Designing an antibody against a DUF2384 protein

The target is a DUF2384 domain-containing protein from Verrucomicrobiales. Its sequence is: MNKVREGLSFDEFHAMQEIPGVTEEKMGALLGMSRATLHRRKNTGFLDRAESDRLVRYARVFRTVRDFHRNQETAARWLNSPEMAFNYENPLDYADTEIGAREVEALIWRIENGVPN

The binder is an antibody Fv, with each chain numbered sequentially. It starts as: VH: DVQLQESGPSLVKPSQTLSLTCSVTGDSITNGIWSWIRKFPGNRLEYMGYVSSDGSTFYNPSLKSRISITRDTSKNQYYLDLNSVTTEDTATYYCANESFDYWGQGTLVTVSA VL: DIVLTQSPATLSVTPGNSVSLSCRASQSIIPALHWYQQKSHESPRLLIKAAYKLQSGIPSRFSGSGSGTDFTLSINSVETEDFGMYFCQQTYTWPVTFGGGTKLEIK

This is the structural model for those sequences.
């Protein structure tokens, strides 16, 4: 009876959408949804397993970024701006893979620990 | 506890090479990065460069042609060589660990004819 | 290179009063700014990482704030042991750079 083993709710989708300040369509695309799939998920109220797993990865990254910036508006701006460490891709798009997400987290870890880049 | 200690000459003549040793205890220099920093008279700090865990080195561009950082993992030491020194290289030299939690005590090197 | 400008150069204070030290970056460094104290004849001592993270063993009267280009180190109720030099450092962009320092001295 652990909620983590079922598909995440669409309310959780919207909560995570707010941190980067992106459109519902953009957030859906980040989770691998077409427009049609997004519409269906809104109607059922739940994500499938793959979409939920991707949302969990983004939630981890978004919380790390928000805590680092100490301001949700600043975190959103950084997530959507070119970042030199990622060859001027924005961090939000760079986190599209697990490796990219880990590199975003690693950059923040180095900064928080005073490690030179 | 990690400890770092700088050693080397306190006086170097212009045009010579300044050579310093950082001896590390309580951690392996193969873990993380290991830095050299100097403080000039008048309290200006300059980050000089580092050696990384795999032996790769990275130098401040202001020193690029003159600086060399090396290490000896068997002695757990890393080294600073600064070539062609002038009186402007007179400073207190520090070694420090990756997160800058631990610094050596510092060693004053005077460059004078 | 990213230039860090610290102000004021010297700050005179009576113990018990509070102070704020400024560090301004020549471009955004996000909160990749760190604060050090250096007393006479001592090595630098790390106070704060990432603009706000107070380091272990540092008194709670020290705090940091700021992001982007404008950063502040605050000391509430300055004690006699707090007098010395204070430096900011950025690690966002290579090479690592330091500010010029603020000397905190007794009034």
């Amino acid at each position: 009876m652990n909620k983590v083993r079922e598909g995440l709710s669409f309310d959780e989708f919207h909560a995570m959408q707010e941190i980067p300040g992106v459109t519902e369509e953009k957030m859906g695309a980040l989770l691998g949804m077409s427009r049609a799939t997004l519409h269906r998920r809104k109607n059922t109220g739940f994500l499938d397993r793959a979409e939920s797993d991707r949302l969990v990865r983004y939630a981890r990254v978004f919380r790390t970024v928000r805590d680092f910036h100490r301001n949700q508006e600043t975190a959103a701006r950084w997530l959507n701006s070119p970042e030199m460490a990622f060859n001027y891709e924005n961090p939000l798009d760079y986190a599209d893979t697990e490796i990219g997400a880990r590199e975003v987290e690693a950059l923040i870890w180095r900064i928080e620990n005073g490690v030179p880049n | 506890d990690v400890q770092l200690q700088e050693s080397g000459p306190s006086l170097v003549k212009p045009s010579q090479t300044l050579s310093l040793t950082c001896s590390v205890t309580g951690d392996s220099i193969t873990n993380g990065i290991w830095s050299w920093i100097r403080k000039f008279p008048g309290n200006r700090l300059e980050y000089m460069g580092y050696v990384s865990s795999d032996g790769s080195t990275f130098y401040n561009p202001s020193l690029k042609s003159r600086i060399s950082i090396t290490r000896d993992t068997s002695k757990n030491q890393y080294y600073l060589d600064l070539n062609s020194v002038t009186t402007e290289d007179t400073a207190t030299y520090y070694c420090a660990n990756e997160s800058f939690d631990y610094w050596g005590q510092g060693t004053l090197v005077t460059v004078s004819a | 290179d990213i230039v860090l400008t610290q102000s004021p150069a010297t700050l005179s204070v009576t113990p018990g009063n509070s102070v704020s030290l400024s560090c301004r970056a020549s471009q955004s460094i996000i909160p990749a700014l760190h604060w050090y104290q250096q007393k006479s004849h001592e090595s630098p001592r790390l106070l704060i990482k990432a603009a706000y993270k107070l380091q272990s063993g540092i008194p709670s009267r020290f705090s940091g704030s700021g992001s982007g280009t404008d950063f502040t180190l605050s000391i509430n109720s300055v004690e006699t042991e707090d007098f010395g030099m204070y430096f900011c450092q950025q690690t966002y962009t290579w090479p690592v750079t330091f500010g010029g320092g603020t000397k905190l001295e007794i009034k």

The target site combines helical residues, including F68, W78, I111, E112 and N113, with a loop at E83 and M84 and the tail from G114 to N117. Antibody residues are marked heavy-chain or light-chain, and unmarked residues belong to the target. All structures and outcomes here are computed predictions, not measurements. Each variant is made from and compared with the working design, the best one so far.

1. Problem: Heavy-chain I33 rests on P116, light-chain I30 on F68 and W78, and light-chain Y92 hydrogen-bonds to E83. What follows from heavy-chain I to T at position 33, with light-chain I to Y at position 30 and Y to V at position 92? Solution: Computed binding goes down sharply, and the starting design stays. No reliable pose emerges, so contacts cannot explain the loss, and no single change can be blamed.

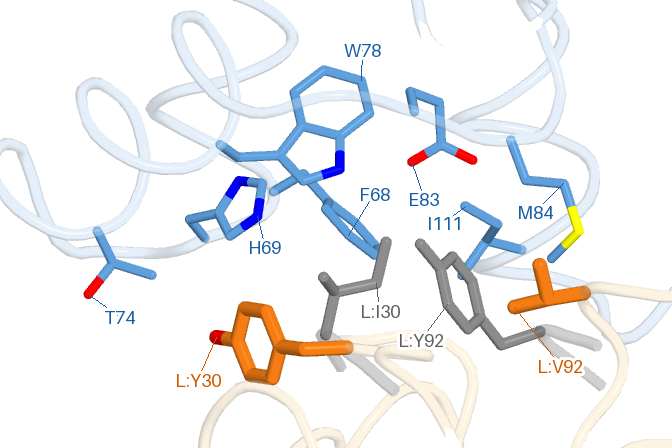
Light-chain I to Y at position 30 and Y to V at position 92, with old side chains gray, new ones orange, and target residues including F68, W78 and E83 blue. Throughout, dashed lines are the polar contacts of just the one model drawn; only those that persist from model to model count as bonds in the text.

2. Problem: Light-chain Y92 both touches and hydrogen-bonds to E83. What does Y to F at position 92 do alone? Solution: It is expected to reduce affinity and is dropped. The ring still meets E83, but the hydrogen bond disappears, as does one from light-chain Y52 to the D67 backbone. The tyrosine hydroxyl probably matters as a donor to the carboxylate.

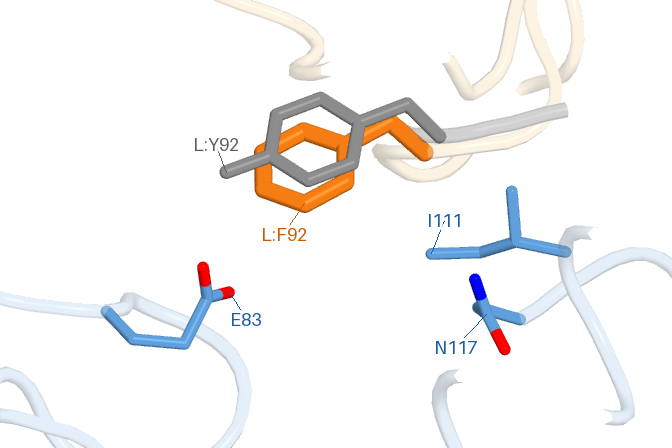
Light-chain Y to F at position 92, with E83, I111 and N117.

3. Problem: Light-chain A50, in CDR-L2, lies against E112. How does A to S at position 50 fare? Solution: It comes out behind in the prediction, so alanine stays. Serine touches F68 and new contacts form elsewhere, while light-chain K53 leaves E112. The contacts give no clear explanation, though a hydroxyl may be costly to bury here.

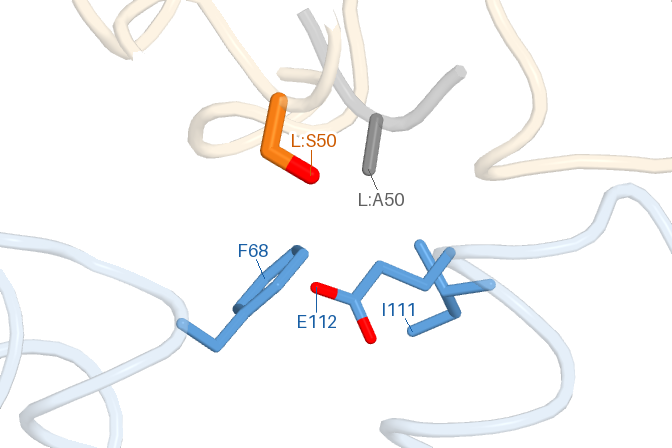
Light-chain A to S at position 50, with F68, I111 and E112.

4. Problem: Heavy-chain S99 grazes N113, light-chain P31 rests on F68, and light-chain Y52 touches R70 and hydrogen-bonds to the D67 backbone. What about heavy-chain S to G at position 99, with light-chain P to K at position 31 and Y to S at position 52? Solution: Computed binding goes up, and all three changes enter the working design. The lysine touches F68 and hydrogen-bonds to its backbone, despite the nearby positive R70. The serine gives up the D67 bond, the glycine only skims N113 and G114, light-chain A50 gains I111, and light-chain K53 slips off E112. The new hydrogen bond may contribute, but this variant cannot apportion credit.

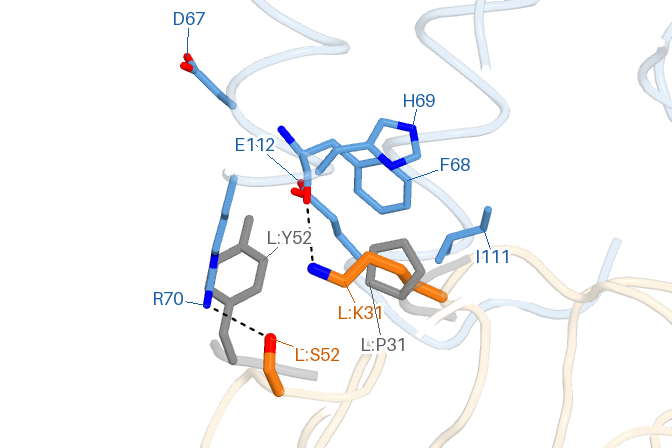
Light-chain P to K at position 31 and Y to S at position 52, with D67, F68 and R70.

5. Problem: Heavy-chain I29, in CDR-H1, makes no lasting target contact. What is the effect of I to V at position 29? Solution: It is predicted to be neutral and is not adopted. Valine makes no lasting contact either, which probably explains the indifference.

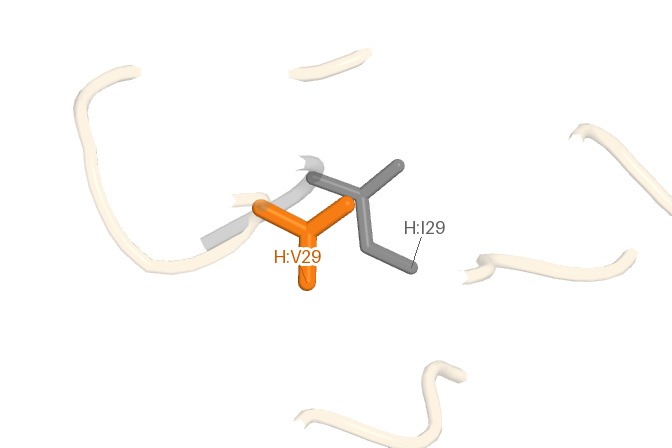
Heavy-chain I to V at position 29, with no target residue near enough to draw.

6. Problem: Light-chain I30 touches F68 and W78, light-chain Y92 engages E83, M84 and N117, and light-chain T93 meets M84. What if they change together, I to L at position 30, Y to R at position 92 and T to W at position 93? Solution: The combination is expected to hurt and is discarded. Leucine adds I111, arginine forms a salt bridge with E83 but leaves M84, and tryptophan stays on M84. Light-chain A50 loses I111. The salt bridge apparently cannot offset the costs, whichever change causes them.

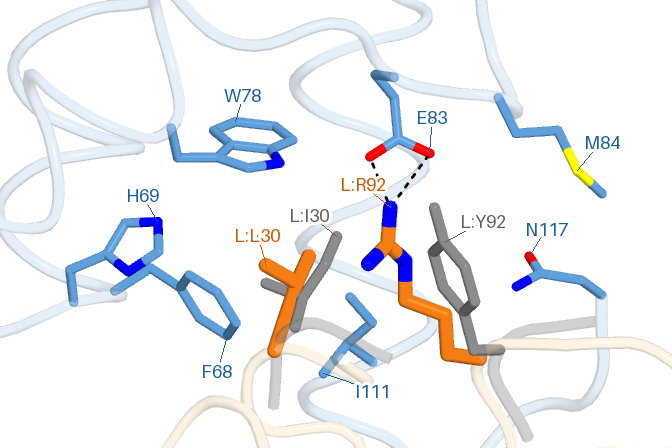
Light-chain I to L at position 30 and Y to R at position 92, with F68, W78 and E83.

7. Problem: Light-chain I30, in CDR-L1, spans F68 and W78. What comes of I to V at position 30? Solution: Computed binding goes down, and isoleucine remains. Valine keeps F68 but loses W78, and the light-chain T91 backbone loses a hydrogen bond to N117. Being one carbon smaller, valine probably underfills this aromatic patch.

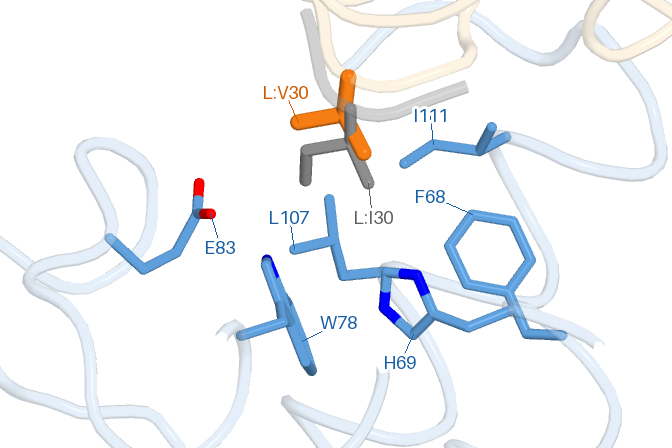
Light-chain I to V at position 30, with F68 and W78.

8. Problem: Heavy-chain Y50 brushes P116, light-chain S52 brushes R70, and light-chain Y92 engages E83, M84 and N117. How does heavy-chain Y to G at position 50 fare alongside light-chain S to D at position 52 and Y to S at position 92? Solution: The set is predicted to be strongly deleterious and is dropped. Without a trustworthy pose, the cause is uncertain. Removing two aromatic rings could cost both target contact and support for the antibody's loops.

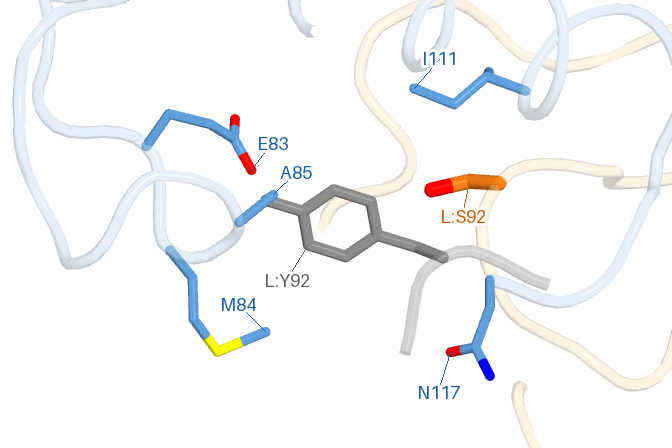
Light-chain Y to S at position 92, with E83, M84 and N117.

9. Problem: Light-chain W94, in CDR-L3, has no consistent target contact. What does W to K at position 94 do? Solution: It is expected to enhance affinity and joins the working design. Lysine lies against N117, and light-chain K31 is no longer close to R70. A flexible, positive side chain may suit the polar end of the target chain better than a bulky ring, although no salt bridge is seen.

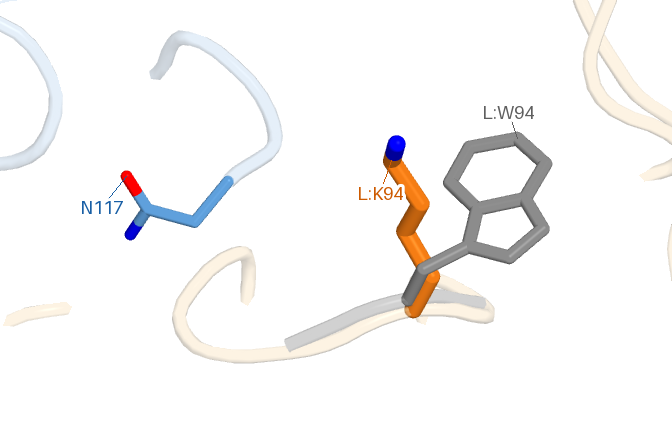
Light-chain W to K at position 94, with N117.

10. Problem: Light-chain Y92 lies on E83 and M84, hydrogen-bonding to E83 and, through its backbone, to N117. What about Y to T at position 92? Solution: This variant comes out behind in the prediction, so tyrosine stays. Threonine keeps only the backbone bond, and light-chain T91 loses its G114 contact and a bond to N117. Threonine's hydroxyl probably cannot reach E83.

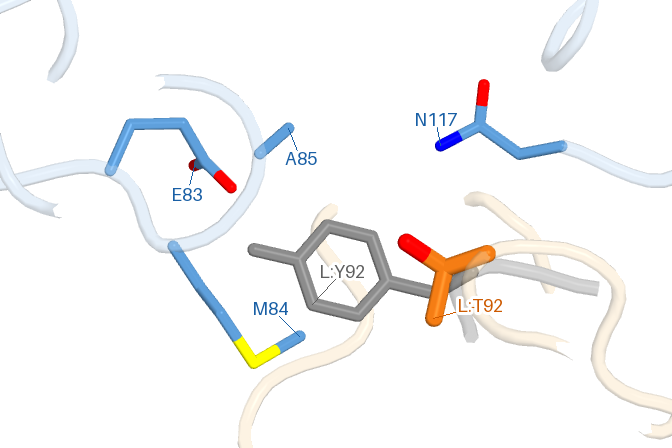
Light-chain Y to T at position 92, with E83, M84 and N117.

11. Problem: Light-chain K53, in CDR-L2, only grazes E112. What follows from K to I at position 53? Solution: Computed binding holds about level, and the working design is unchanged. Isoleucine settles against E112 while light-chain T91 loses G114. These shifts may cancel, or a hydrophobic contact with glutamate may be worth little.

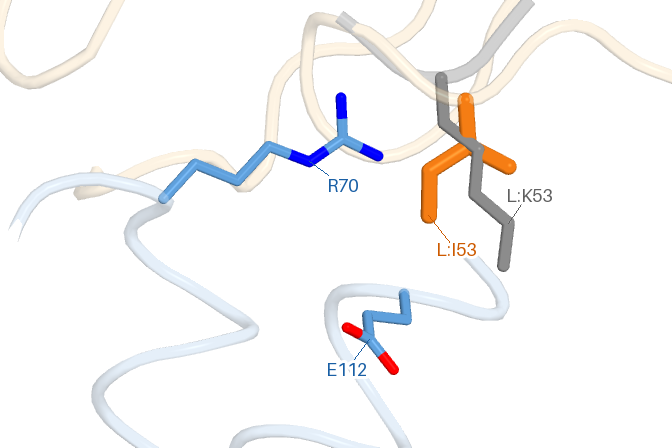
Light-chain K to I at position 53, with R70 and E112.

12. Problem: Light-chain K31 touches F68 and hydrogen-bonds to its backbone. How does K to V at position 31 fare? Solution: The change is predicted to be deleterious, and lysine is kept. Valine still touches F68, but its side chain cannot donate a hydrogen bond. With no other contact shifting, that lost bond is the likely cause.

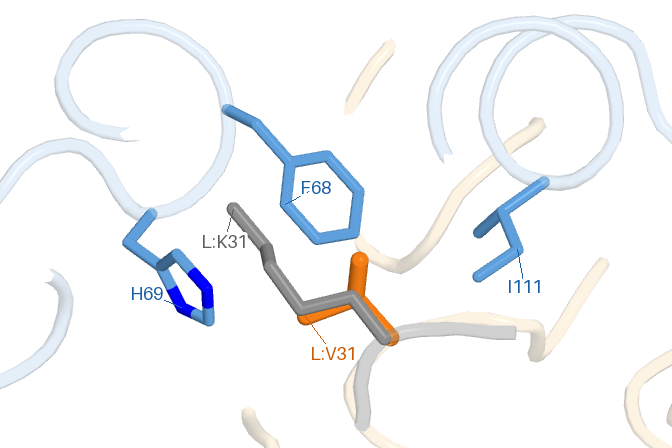
Light-chain K to V at position 31, with F68, H69 and I111.

13. Problem: Heavy-chain E98 rests on V115, light-chain framework residue K49 hydrogen-bonds to the N113 backbone, and light-chain A50 meets I111. What comes of heavy-chain E to L at position 98, with light-chain K to F at position 49 and A to K at position 50? Solution: The variant falls far behind in the prediction and is discarded. It yields no dependable pose. Losing the donor to N113 or crowding I111 could contribute, but the changes cannot be separated.

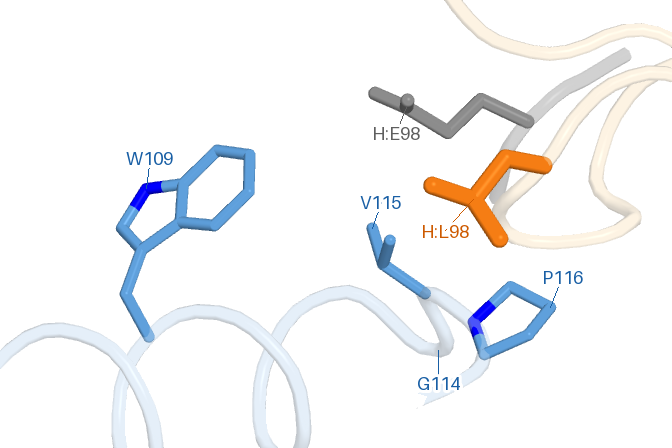
Heavy-chain E to L at position 98, laid onto the earlier design's pose, with W109, V115 and P116.

14. Problem: Light-chain I30 sits against F68 and W78. What does I to L at position 30 do by itself? Solution: It is expected to make little difference, and isoleucine stays. Leucine trades F68 for I111 and keeps W78. Set beside valine, this suggests that what counts is a hydrophobic side chain large enough to reach W78.

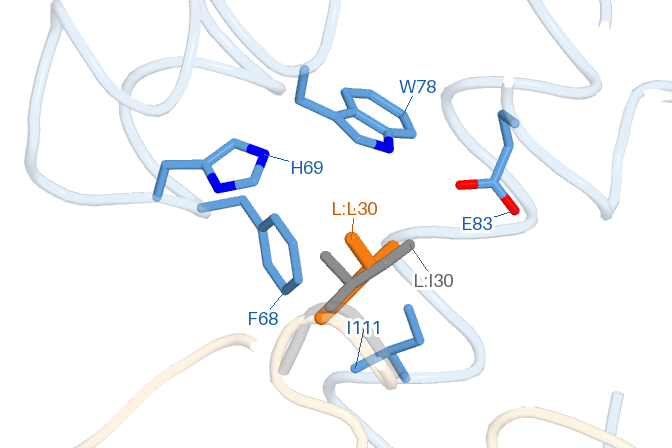
Light-chain I to L at position 30, with F68, W78 and I111.

15. Problem: Light-chain Y92 covers E83 and M84 and hydrogen-bonds to E83. What is the effect of Y to W at position 92? Solution: Computed binding goes down, so the change is dropped. Tryptophan touches both residues and also L107 and I111, but makes no hydrogen bond to E83, and light-chain T91 loses a bond to N117. Extra hydrophobic contact apparently does not repay these polar losses.

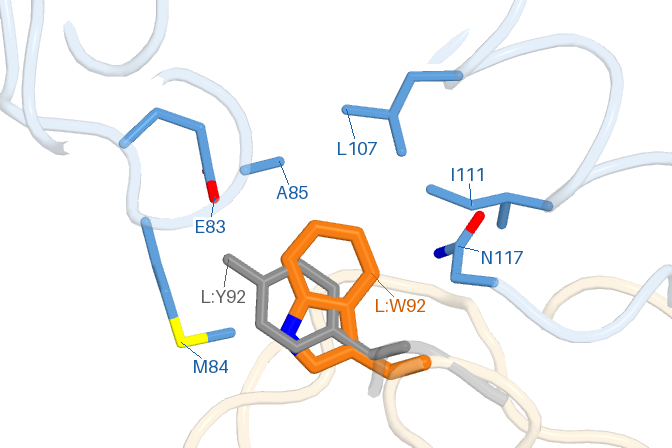
Light-chain Y to W at position 92, with E83, M84, L107 and I111.

16. Problem: Heavy-chain F100, in CDR-H3, lies on P116, light-chain T93 on M84, and light-chain K94 on N117. What about heavy-chain F to Q at position 100, with light-chain T to N at position 93 and K to Y at position 94? Solution: Together they are expected to reduce affinity, and none is kept. Asparagine retains M84, but glutamine only skims G114 and P116, and tyrosine hardly meets N117. A looser fit around the tail is plausible, though no change is isolated.

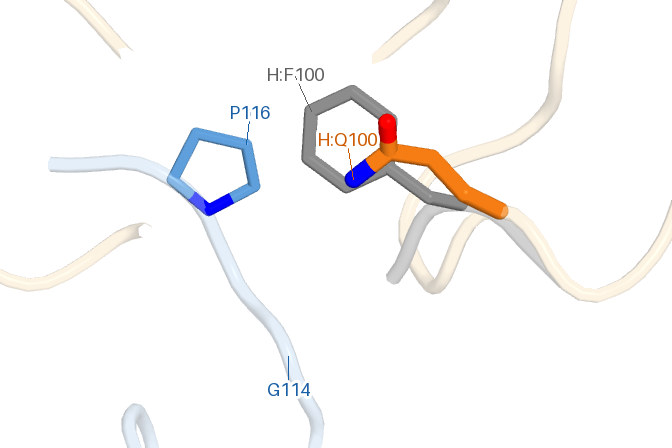
Heavy-chain F to Q at position 100, with G114 and P116.

17. Problem: Light-chain Y92 donates a hydrogen bond to E83 and touches M84. How does Y to D at position 92 fare? Solution: It is predicted to be deleterious, and tyrosine remains. Aspartate keeps the backbone bond to N117 but loses the ring's contacts, and light-chain T91 loses a bond to N117. The new negative charge beside E83 probably adds repulsion.

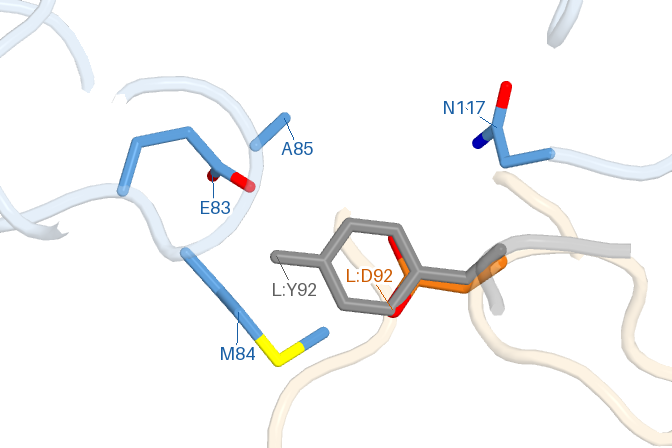
Light-chain Y to D at position 92, with E83, M84 and N117.

18. Problem: Light-chain Y92 reaches E83 and M84 with its side chain. What does Y to S at position 92 do alone? Solution: It is expected to hurt, and the working design stands. Serine retains only the backbone bond to N117, and light-chain T91 again loses a bond there. Like threonine, serine seems too short to bring its hydroxyl to E83.

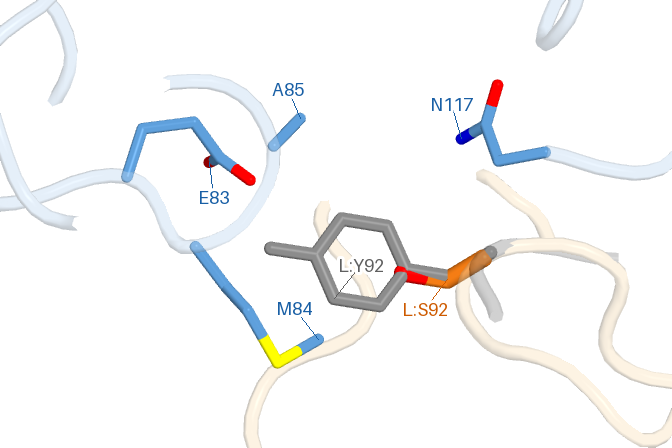
Light-chain Y to S at position 92, with E83, M84, A85 and N117.

The best design overall is variant 9, which comes out far ahead of the start in the prediction and has a confidently modelled interface. It carries heavy-chain G99 and light-chain K31, S52 and K94. Its sequence is: VH: DVQLQESGPSLVKPSQTLSLTCSVTGDSITNGIWSWIRKFPGNRLEYMGYVSSDGSTFYNPSLKSRISITRDTSKNQYYLDLNSVTTEDTATYYCANEGFDYWGQGTLVTVSA VL: DIVLTQSPATLSVTPGNSVSLSCRASQSIIKALHWYQQKSHESPRLLIKAASKLQSGIPSRFSGSGSGTDFTLSINSVETEDFGMYFCQQTYTKPVTFGGGTKLEIK

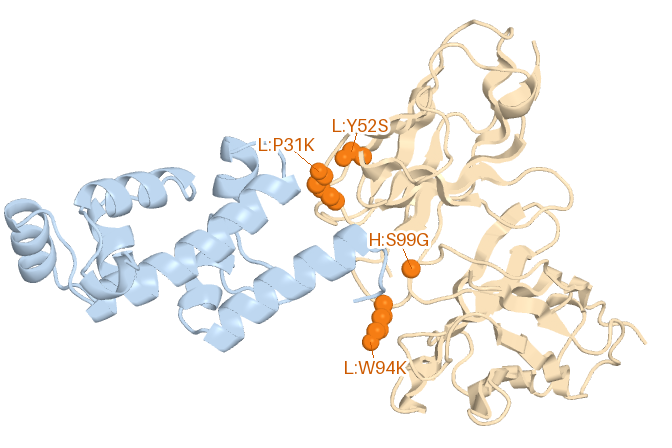
The whole final complex, with the target pale blue, the binder pale orange, and side chains that differ from the start as orange spheres.

The predictions favor an interface carried mostly by the light chain. Light-chain position 92 does best with tyrosine, whose ring lies on E83 and M84 while its hydroxyl bonds to E83. Light-chain position 30 suits isoleucine or leucine, large enough to reach W78. Lysine is favored at light-chain position 31, where it bonds to the F68 backbone, and at light-chain position 94, beside N117. Light-chain position 50, against I111, prefers alanine to serine.

In the model, the end of the target is also held by light-chain K49, H34, T91 and V96, and by heavy-chain E98 and F100 on V115 and P116. None of these is varied alone, so their individual needs remain uncertain. Heavy-chain position 29 and light-chain position 53 tolerate the changes tried. The predictions argue against shortening light-chain I30, removing the donor at light-chain K31, or replacing light-chain Y92 with a small, acidic or different aromatic residue, even one that touches more of the target.